Interviewer: What is the target?

Designer: It is a Rhodospirillales enzyme, the [ribosomal protein bS18]-alanine N-acetyltransferase. Our binder is a 75-residue minibinder.

Interviewer: Here are the sequences.

Target: MNIVEAGLSYANVLAELHKEGFDTPWSAAAFESSLASPGIFALIAQDKKDQPSGFVLIRAVGDEAEILTILTRPAARRSGIARALMSKACAEAIERHAQKMFLEVAIDNPNACGLYLSLGFKEVGHRKGYYERPQGPRVDAVIMALDLAP

Starting binder: MRELTPQQREDYELMKEFVKAAKAHGRYLRLDRPSDPEFKEVVSGLSPELQERIVALAERLREQRGLARRGASGV

A model of the two together, with the target as the first chain:
Amino acid sequence: MNIVEAGLSYANVLAELHKEGFDTPWSAAAFESSLASPGIFALIAQDKKDQPSGFVLIRAVGDEAEILTILTRPAARRSGIARALMSKACAEAIERHAQKMFLEVAIDNPNACGLYLSLGFKEVGHRKGYYERPQGPRVDAVIMALDLAP
Amino acid sequence: MRELTPQQREDYELMKEFVKAAKAHGRYLRLDRPSDPEFKEVVSGLSPELQERIVALAERLREQRGLARRGASGV
């Protein structure tokens, strides 16, 4: 497994990877817009055959960083790729002088919550009805933070 | 080194001002969610000019966030 920064030239690759994981994926233009935004960086995980297996999109501003989105292909999920992406993202955020990493996660996503807890993230907030769903009631989010500085 | 346009450099400075203001209130707030009640609380202590510029930036980021998330919710 190899993790590299995905610059603007990766917009089409990110769109194709997202297309495999979602029924209505983001366009390459949406990824271009995000990747051009100030403070944004993306990391992409690739296997030994240079096949993309997941990515994470982060914004680092001042002394804070936030996970905007993270995705791993279903076939790659239980191979530690999300953990590796998160660890590398935190390391890059530290190089950008971030002191905390923040994220939001739906309360009905216990696998993601468990991963974040195992990485040292702690709950720092709760937002009722934060996520709309096409079917069913709105879902709460937990806001989590990780201290990056010693 | 990544080169930013003048507008992007200005946006980044506004982002830093918002992060500093939210931190002074002891909070983490998403800049791309200007409708959050706490967002208004945080920006109301800034100069009227800075507040207006941060709100405008936040609305642009909200639209960008919508584009980035649309694929997940469009089914």

Where is the site?

Designer: The binder's first helix lies across target Pro38 and Val61. The loop after it meets target Glu66, Phe102, Glu104 and Tyr130, while the third helix and tail approach target Ser33 and Trp26. Every structure and outcome here is a prediction, with no affinity measurement behind it. Mutations are always in the binder, and they carry forward only when a trial beats the baseline, the best design so far.

Interviewer: What happens with L4V, L61F, A68L and R70E?

Designer: The variant is inferior by the score. In the baseline, binder Leu4 rests on target Pro38 and binder Ala68 on target Trp26, while the other two positions only graze the target. The variant has no reliable placement, so I can't single out a cause.

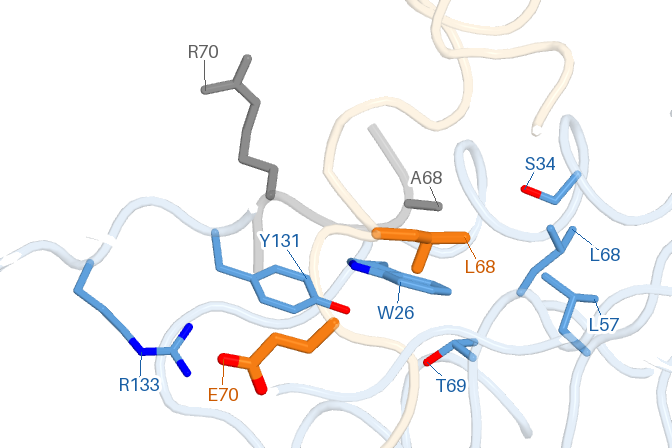
R70E and A68L overlaid on the earlier pose near target Trp26, Tyr131 and Arg133, with old side chains gray, new ones orange and target residues blue. Throughout, dashed lines are the polar contacts of just the one model drawn; the text goes by what most predictions agree on, which may be fewer bonds.

Interviewer: And Q8M, Y28K, Q64S and S73L?

Designer: By the score, that is far inferior, with no dependable pose. Three replaced residues make hydrogen bonds: binder Gln8 to the backbone of target Ala36, Tyr28 to target Glu66, and Gln64 to target Ser33 and Arg59. Disturbing them together may be too much.

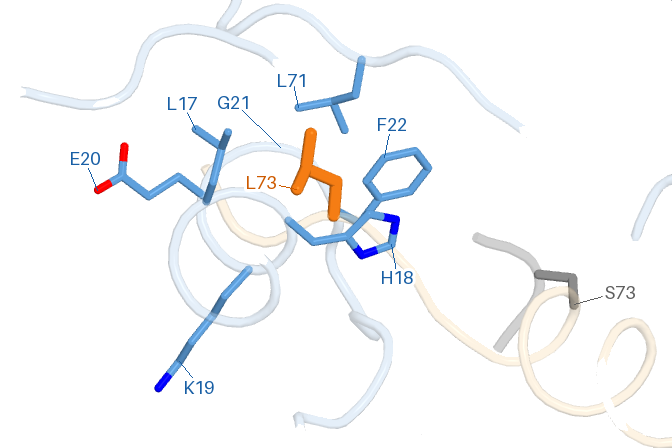
S73L overlaid on the earlier pose near target His18, Gly21 and Phe22.

Interviewer: What about R33N alone?

Designer: It comes out about level. Binder Arg33 lies against target Tyr130 and hydrogen-bonds to it, whereas the shorter asparagine hardly reaches. The pose shifts and binder Asp36 gains a salt bridge to target Arg127, which may compensate.

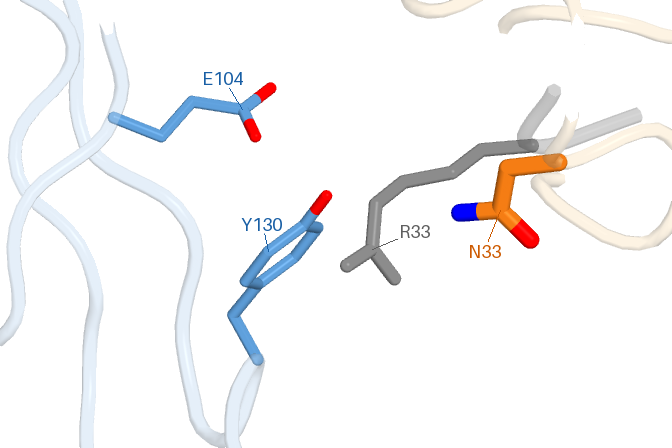
R33N beside target Glu104 and Tyr130.

Interviewer: How do Q64E, L67A, A72S and V75A fare?

Designer: The score is essentially unchanged. Binder position 64 loses its hydrogen bonds to target Ser33 and Arg59, and the new tail residues make only glancing contacts. Again the pose moves and the Asp36 salt bridge appears, so those hydrogen bonds seem replaceable.

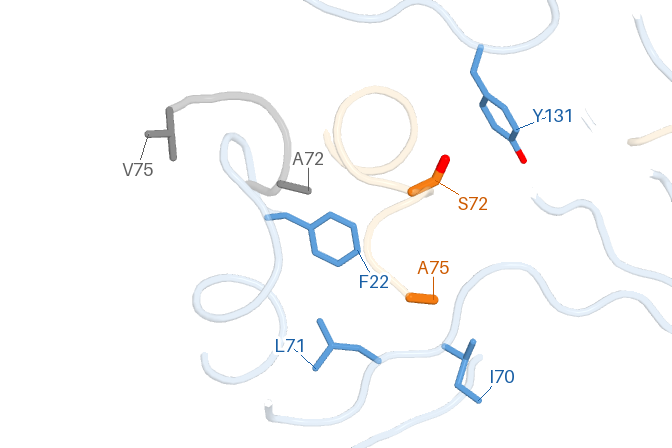
V75A and A72S near target Phe22, Ile70 and Leu71, with the old binder overlaid on the new pose.

Interviewer: What does Y12A do, in the first helix?

Designer: It leaves the design far inferior by the score. Binder Tyr12 covers target Pro38 and Val61, two nonpolar side chains well suited to an aromatic ring. With only alanine's methyl group there, no convincing pose emerges, which suggests that the ring anchors the helix.

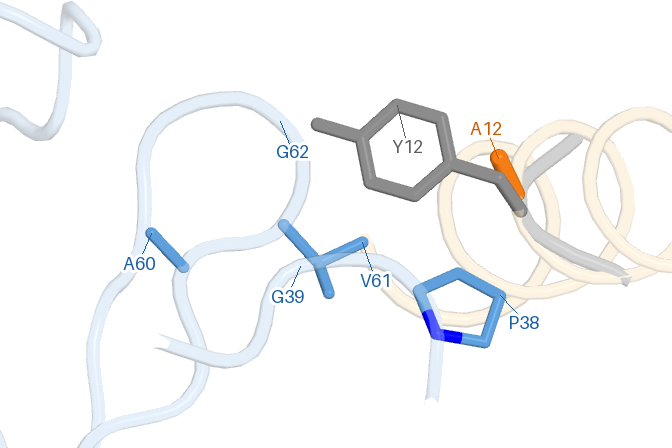
Y12A overlaid on the earlier pose beside target Pro38, Val61 and Gly62.

Interviewer: And R33K with E38A?

Designer: They roughly tie with the baseline. Lysine, also long and positive, keeps the packing and hydrogen bond with target Tyr130. Binder Glu38's salt bridge to target Arg127 disappears, but binder Asp36 forms one, apparently taking over.

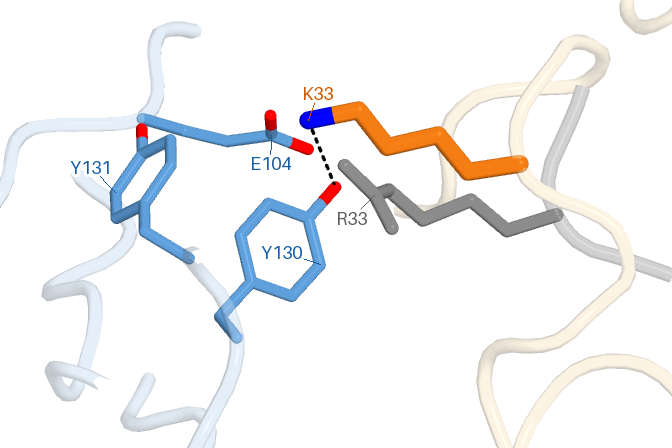
R33K near target Glu104, Tyr130 and Tyr131.

Interviewer: What about R70H, in the tail?

Designer: That is superior by the score and becomes the baseline. Binder Arg70 only brushes target Thr24. Histidine hydrogen-bonds to it and nestles against target Glu132, Arg133 and Pro134, adding hydrogen bonds that involve backbone atoms. Binder Ala72 also gains a backbone hydrogen bond to target Thr69. A compact polar side chain seems to help the tail settle.

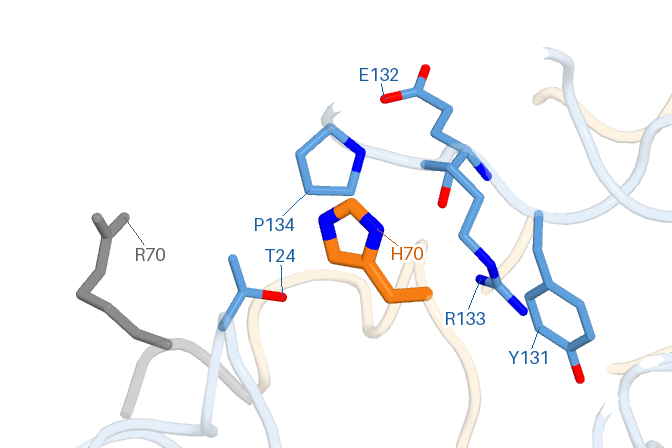
R70H among target Thr24, Glu132, Arg133 and Pro134, with the old binder overlaid on the new pose.

Interviewer: How about M15V and R30F?

Designer: The pair is far inferior by the score, and its placement is uncertain. Binder Met15 reaches target Pro38, Arg59 and Val61, and Arg30 forms a salt bridge with target Glu104. Valine is shorter and less suited to a helix, while phenylalanine brings a greasy ring to an acidic patch. Either could be responsible.

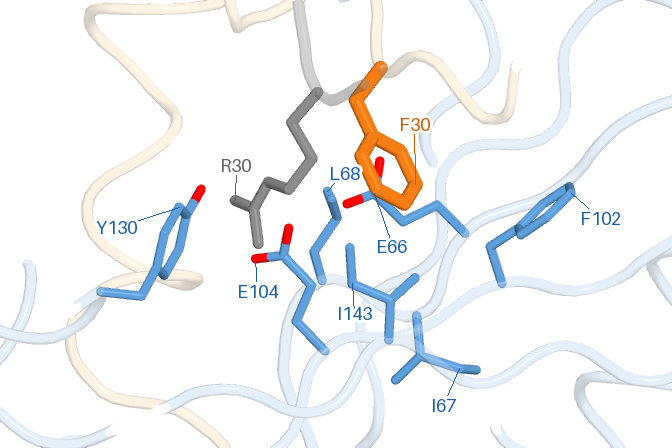
R30F near target Glu66, Phe102 and Glu104.

Interviewer: And G74F?

Designer: It makes no real difference to the score. The binder keeps its backbone hydrogen bonds with target Ile70 and Thr72, and the ring adds packing on target Gly21, Phe22 and Arg77. There is evidently room, but the contacts don't explain why filling it brings no gain.

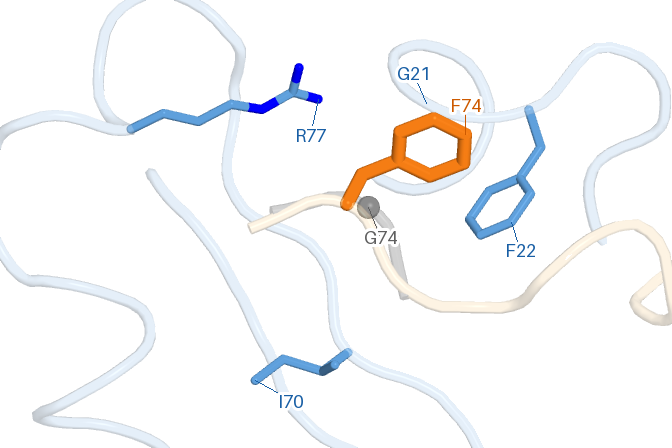
G74F beside target Gly21, Phe22, Ile70 and Arg77.

Interviewer: What comes of K16S?

Designer: The score rates it inferior. Binder Lys16 leans on target Val61, which serine scarcely touches. Lysine's long hydrocarbon stem probably supplies useful nonpolar cover.

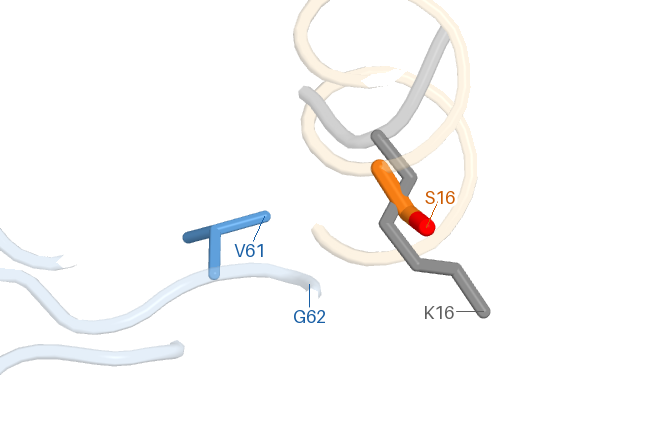
K16S beside target Val61 and Gly62.

Interviewer: What about Y12H, K23Y, H70Y and V75A?

Designer: Together they are far inferior by the score, with no trustworthy pose. They disturb the Tyr12 anchor, binder Lys23's salt bridge to target Asp63, and His70's network. They also trim binder Val75, which in this baseline sits against target Ile70, Ala82 and Ala112. The effects can't be separated.

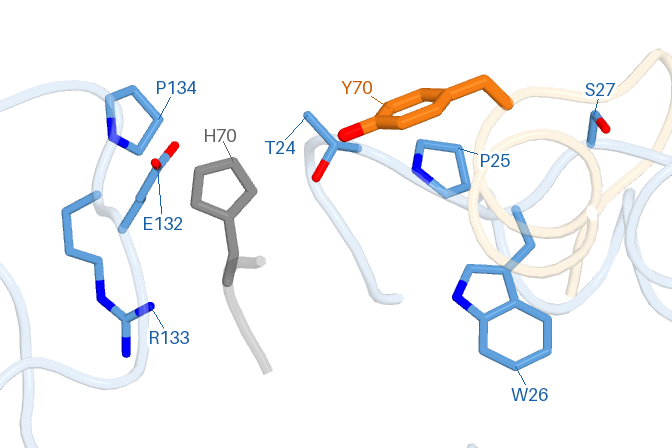
H70Y overlaid on the earlier pose near target Thr24, Glu132 and Arg133.

Interviewer: And L4F, Y12H, Y28F and Q64E?

Designer: This set is also far inferior by the score. In a shifted pose, binder His12 keeps target Pro38 but loses Val61 and tyrosine's hydrogen bond to the Gly62 backbone. Binder Phe28 cannot hydrogen-bond to target Glu66. Phe4 still meets target Pro38, and Glu64 bonds to target Ser33. Position 12 is a plausible suspect, though it isn't isolated.

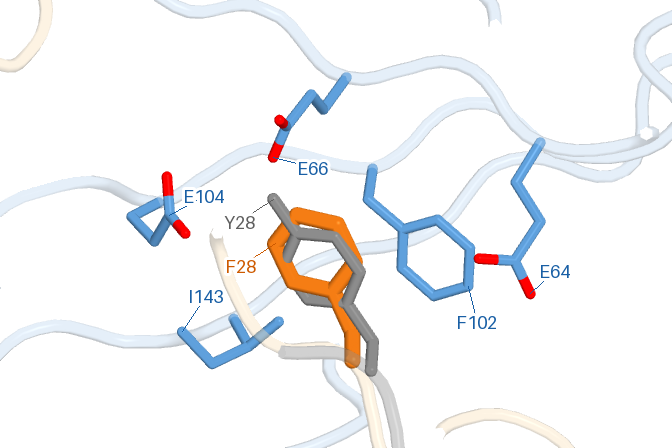
Y28F near target Glu66, Phe102 and Ile143.

Interviewer: How do Y12R and R65L do?

Designer: They are far inferior by the score, and the binder finds no clear placement. Leucine removes binder Arg65's positive charge from beside target Arg59, which might help, but could disturb its packing on target Trp26 and Leu68. Meanwhile, position 12 trades its ring for a charge over a nonpolar patch.

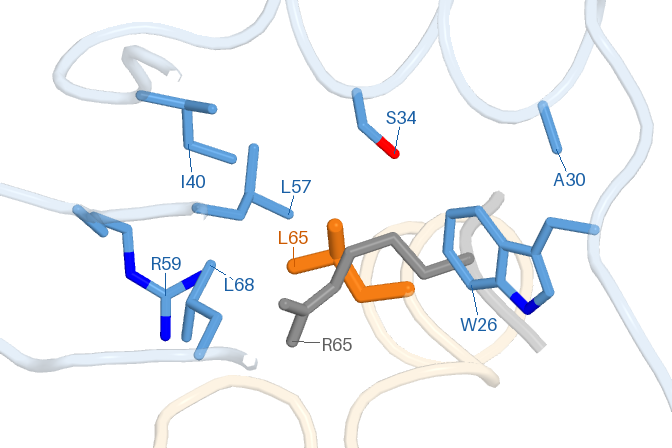
R65L near target Trp26, Arg59 and Leu68.

Interviewer: What does Y28F do by itself?

Designer: By the score, it is inferior. The ring still touches target Glu66 and Phe102, but loses the hydrogen bond to Glu66 and the packing on Glu104 and Ile143. In this baseline, the hydroxyl appears to help position the ring.

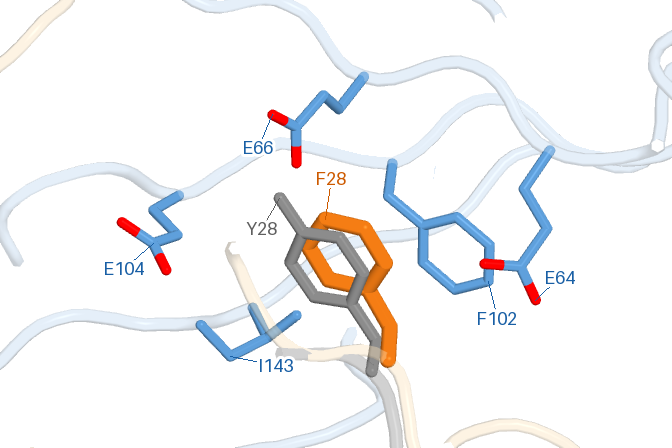
Y28F beside target Glu66, Phe102, Glu104 and Ile143.

Interviewer: And Y28R, R65Y, R69K and A72D?

Designer: The result is inferior by the score. Binder Arg28 forms salt bridges with target Glu64 and Glu66, and Tyr65 hydrogen-bonds to target Arg59. However, binder position 69 loses its backbone bond with target Glu132, and position 72 lets go of target Thr69 and Ile70. Loosening the tail may outweigh the gains.

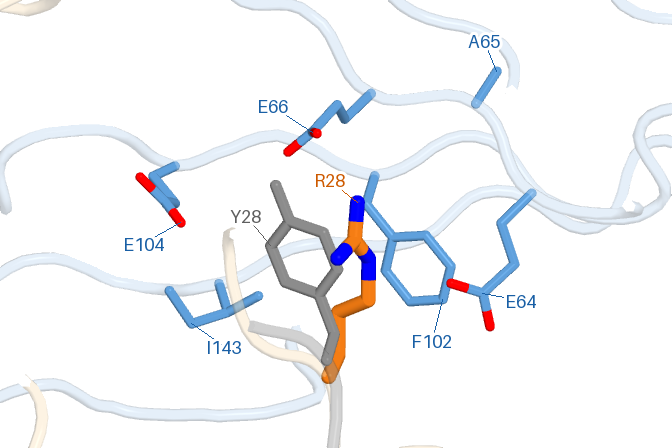
Y28R near target Glu64, Glu66 and Phe102.

Interviewer: What about Y12F with R30M?

Designer: That combination is inferior by the score too. Binder Phe12 still covers target Pro38 and Val61, but has no hydroxyl for the Gly62 backbone. Binder Met30 spreads over target Glu66, Phe102, Leu103 and Glu104 without a salt bridge, and Tyr28 loses its bond to target Glu66. The added packing may not repay those polar losses.

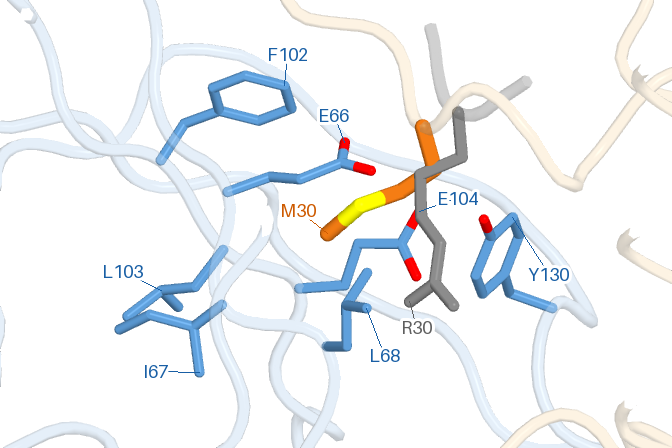
R30M among target Glu66, Phe102, Leu103 and Glu104.

Interviewer: How do K16D, L29E, R30Q and R69F fare?

Designer: They are far inferior by the score, and no firm pose is predicted. Aspartate removes the long stem that binder Lys16 lays on target Val61, and Arg30's salt bridge to target Glu104 is given up. Two new acids also arrive near an already acidic surface, but no single cause is established.

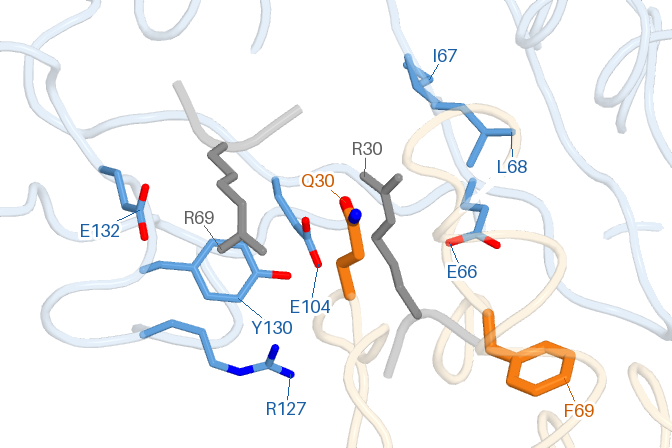
R30Q and R69F overlaid on the earlier pose near target Glu66, Glu104, Tyr130 and Glu132.

Interviewer: And R30Q, L67A, H70Q and G74A?

Designer: This variant is superior by the score, so all four mutations enter the baseline. Binder Gln30 swaps the salt bridge for a hydrogen bond to target Glu66, and Tyr28 moves from Glu66 toward target Glu64 and Lys100. Binder Gln70 lies against target Phe22 and Thr24, bonding to the latter's backbone. Ala74 keeps its backbone bonds and adds packing on target Gly21, Phe22 and Leu71, while position 67 stays clear. Credit can't be divided, but position 30 evidently needn't be charged.

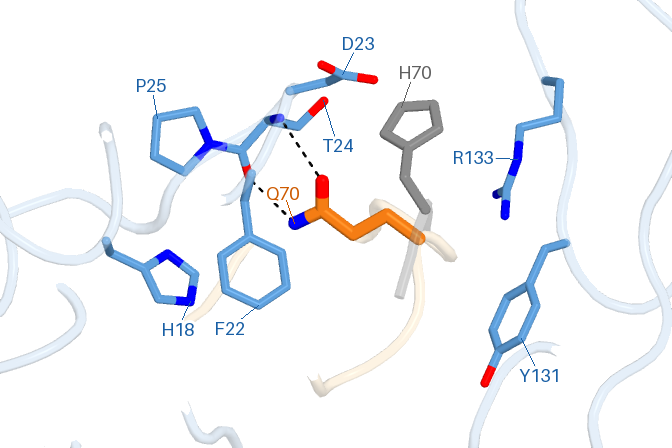
H70Q near target Phe22, Thr24 and Pro25.

Interviewer: What happens with Y28F and Q30S?

Designer: The score finds them superior, and both are kept. Binder Phe28 loses tyrosine's hydrogen bond to target Lys100 but retains its packing on target Glu64, Lys100, Phe102, Val124 and Ala145. Binder Ser30 maintains the bond to target Glu66, while Leu31 gains packing on target Arg59 and Asp32 a salt bridge to it. Y28F hurts on its own in the earlier baseline; perhaps the hydroxyl is expendable now that position 30 serves Glu66.

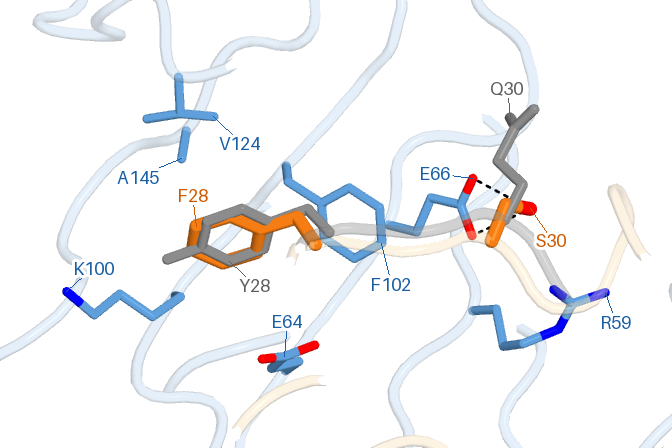
Y28F and Q30S near target Arg59, Glu66, Lys100 and Phe102.

Interviewer: Which design is best overall?

Designer: That last one, carrying Y28F, R30S, L67A, R70Q and G74A relative to the start. It is far superior to the start by the score, and its interface is predicted with confidence.

Final binder: MRELTPQQREDYELMKEFVKAAKAHGRFLSLDRPSDPEFKEVVSGLSPELQERIVALAERLREQRGAARQGASAV

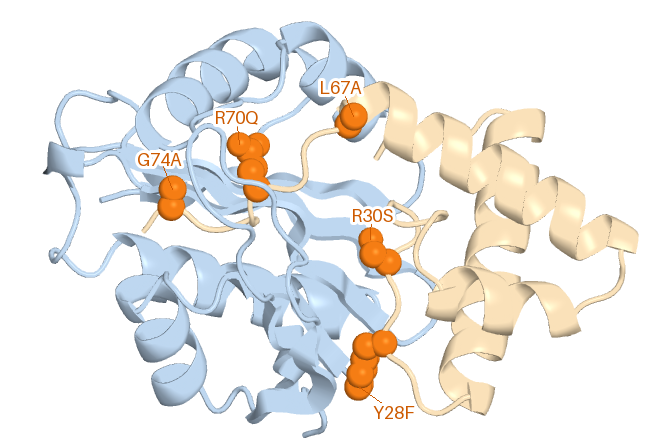
The whole final complex, with the target pale blue, the binder pale orange and side chains that differ from the start as orange spheres.

Interviewer: So what does this target want from a binder?

Designer: The predictions favor a first helix that covers target Pro38 and Val61, with tyrosine at binder position 12 and a long side chain such as lysine at 16. The best design also keeps Met15 there, and Lys23 opposite target Asp63, though neither is tested alone.

In the following loop, they favor an aromatic ring at binder position 28 against target Phe102 and a hydrogen-bond donor for target Glu66. That can be Tyr28 or, in the higher-ranked designs, glutamine or serine at 30. Binder positions 33 and 38 appear more forgiving.

In the tail, they favor histidine or glutamine at binder position 70 beside target Thr24, and backbone hydrogen bonds from positions 72 and 74 to the target strand around Ile70. Alanine suffices at 74.

They argue against shortening binder residue 12 or 16, or removing Tyr28's hydroxyl while it bonds to target Glu66. Large nonpolar residues at 30 and aspartate at 72 also look unpromising, although that evidence comes only from combined mutations.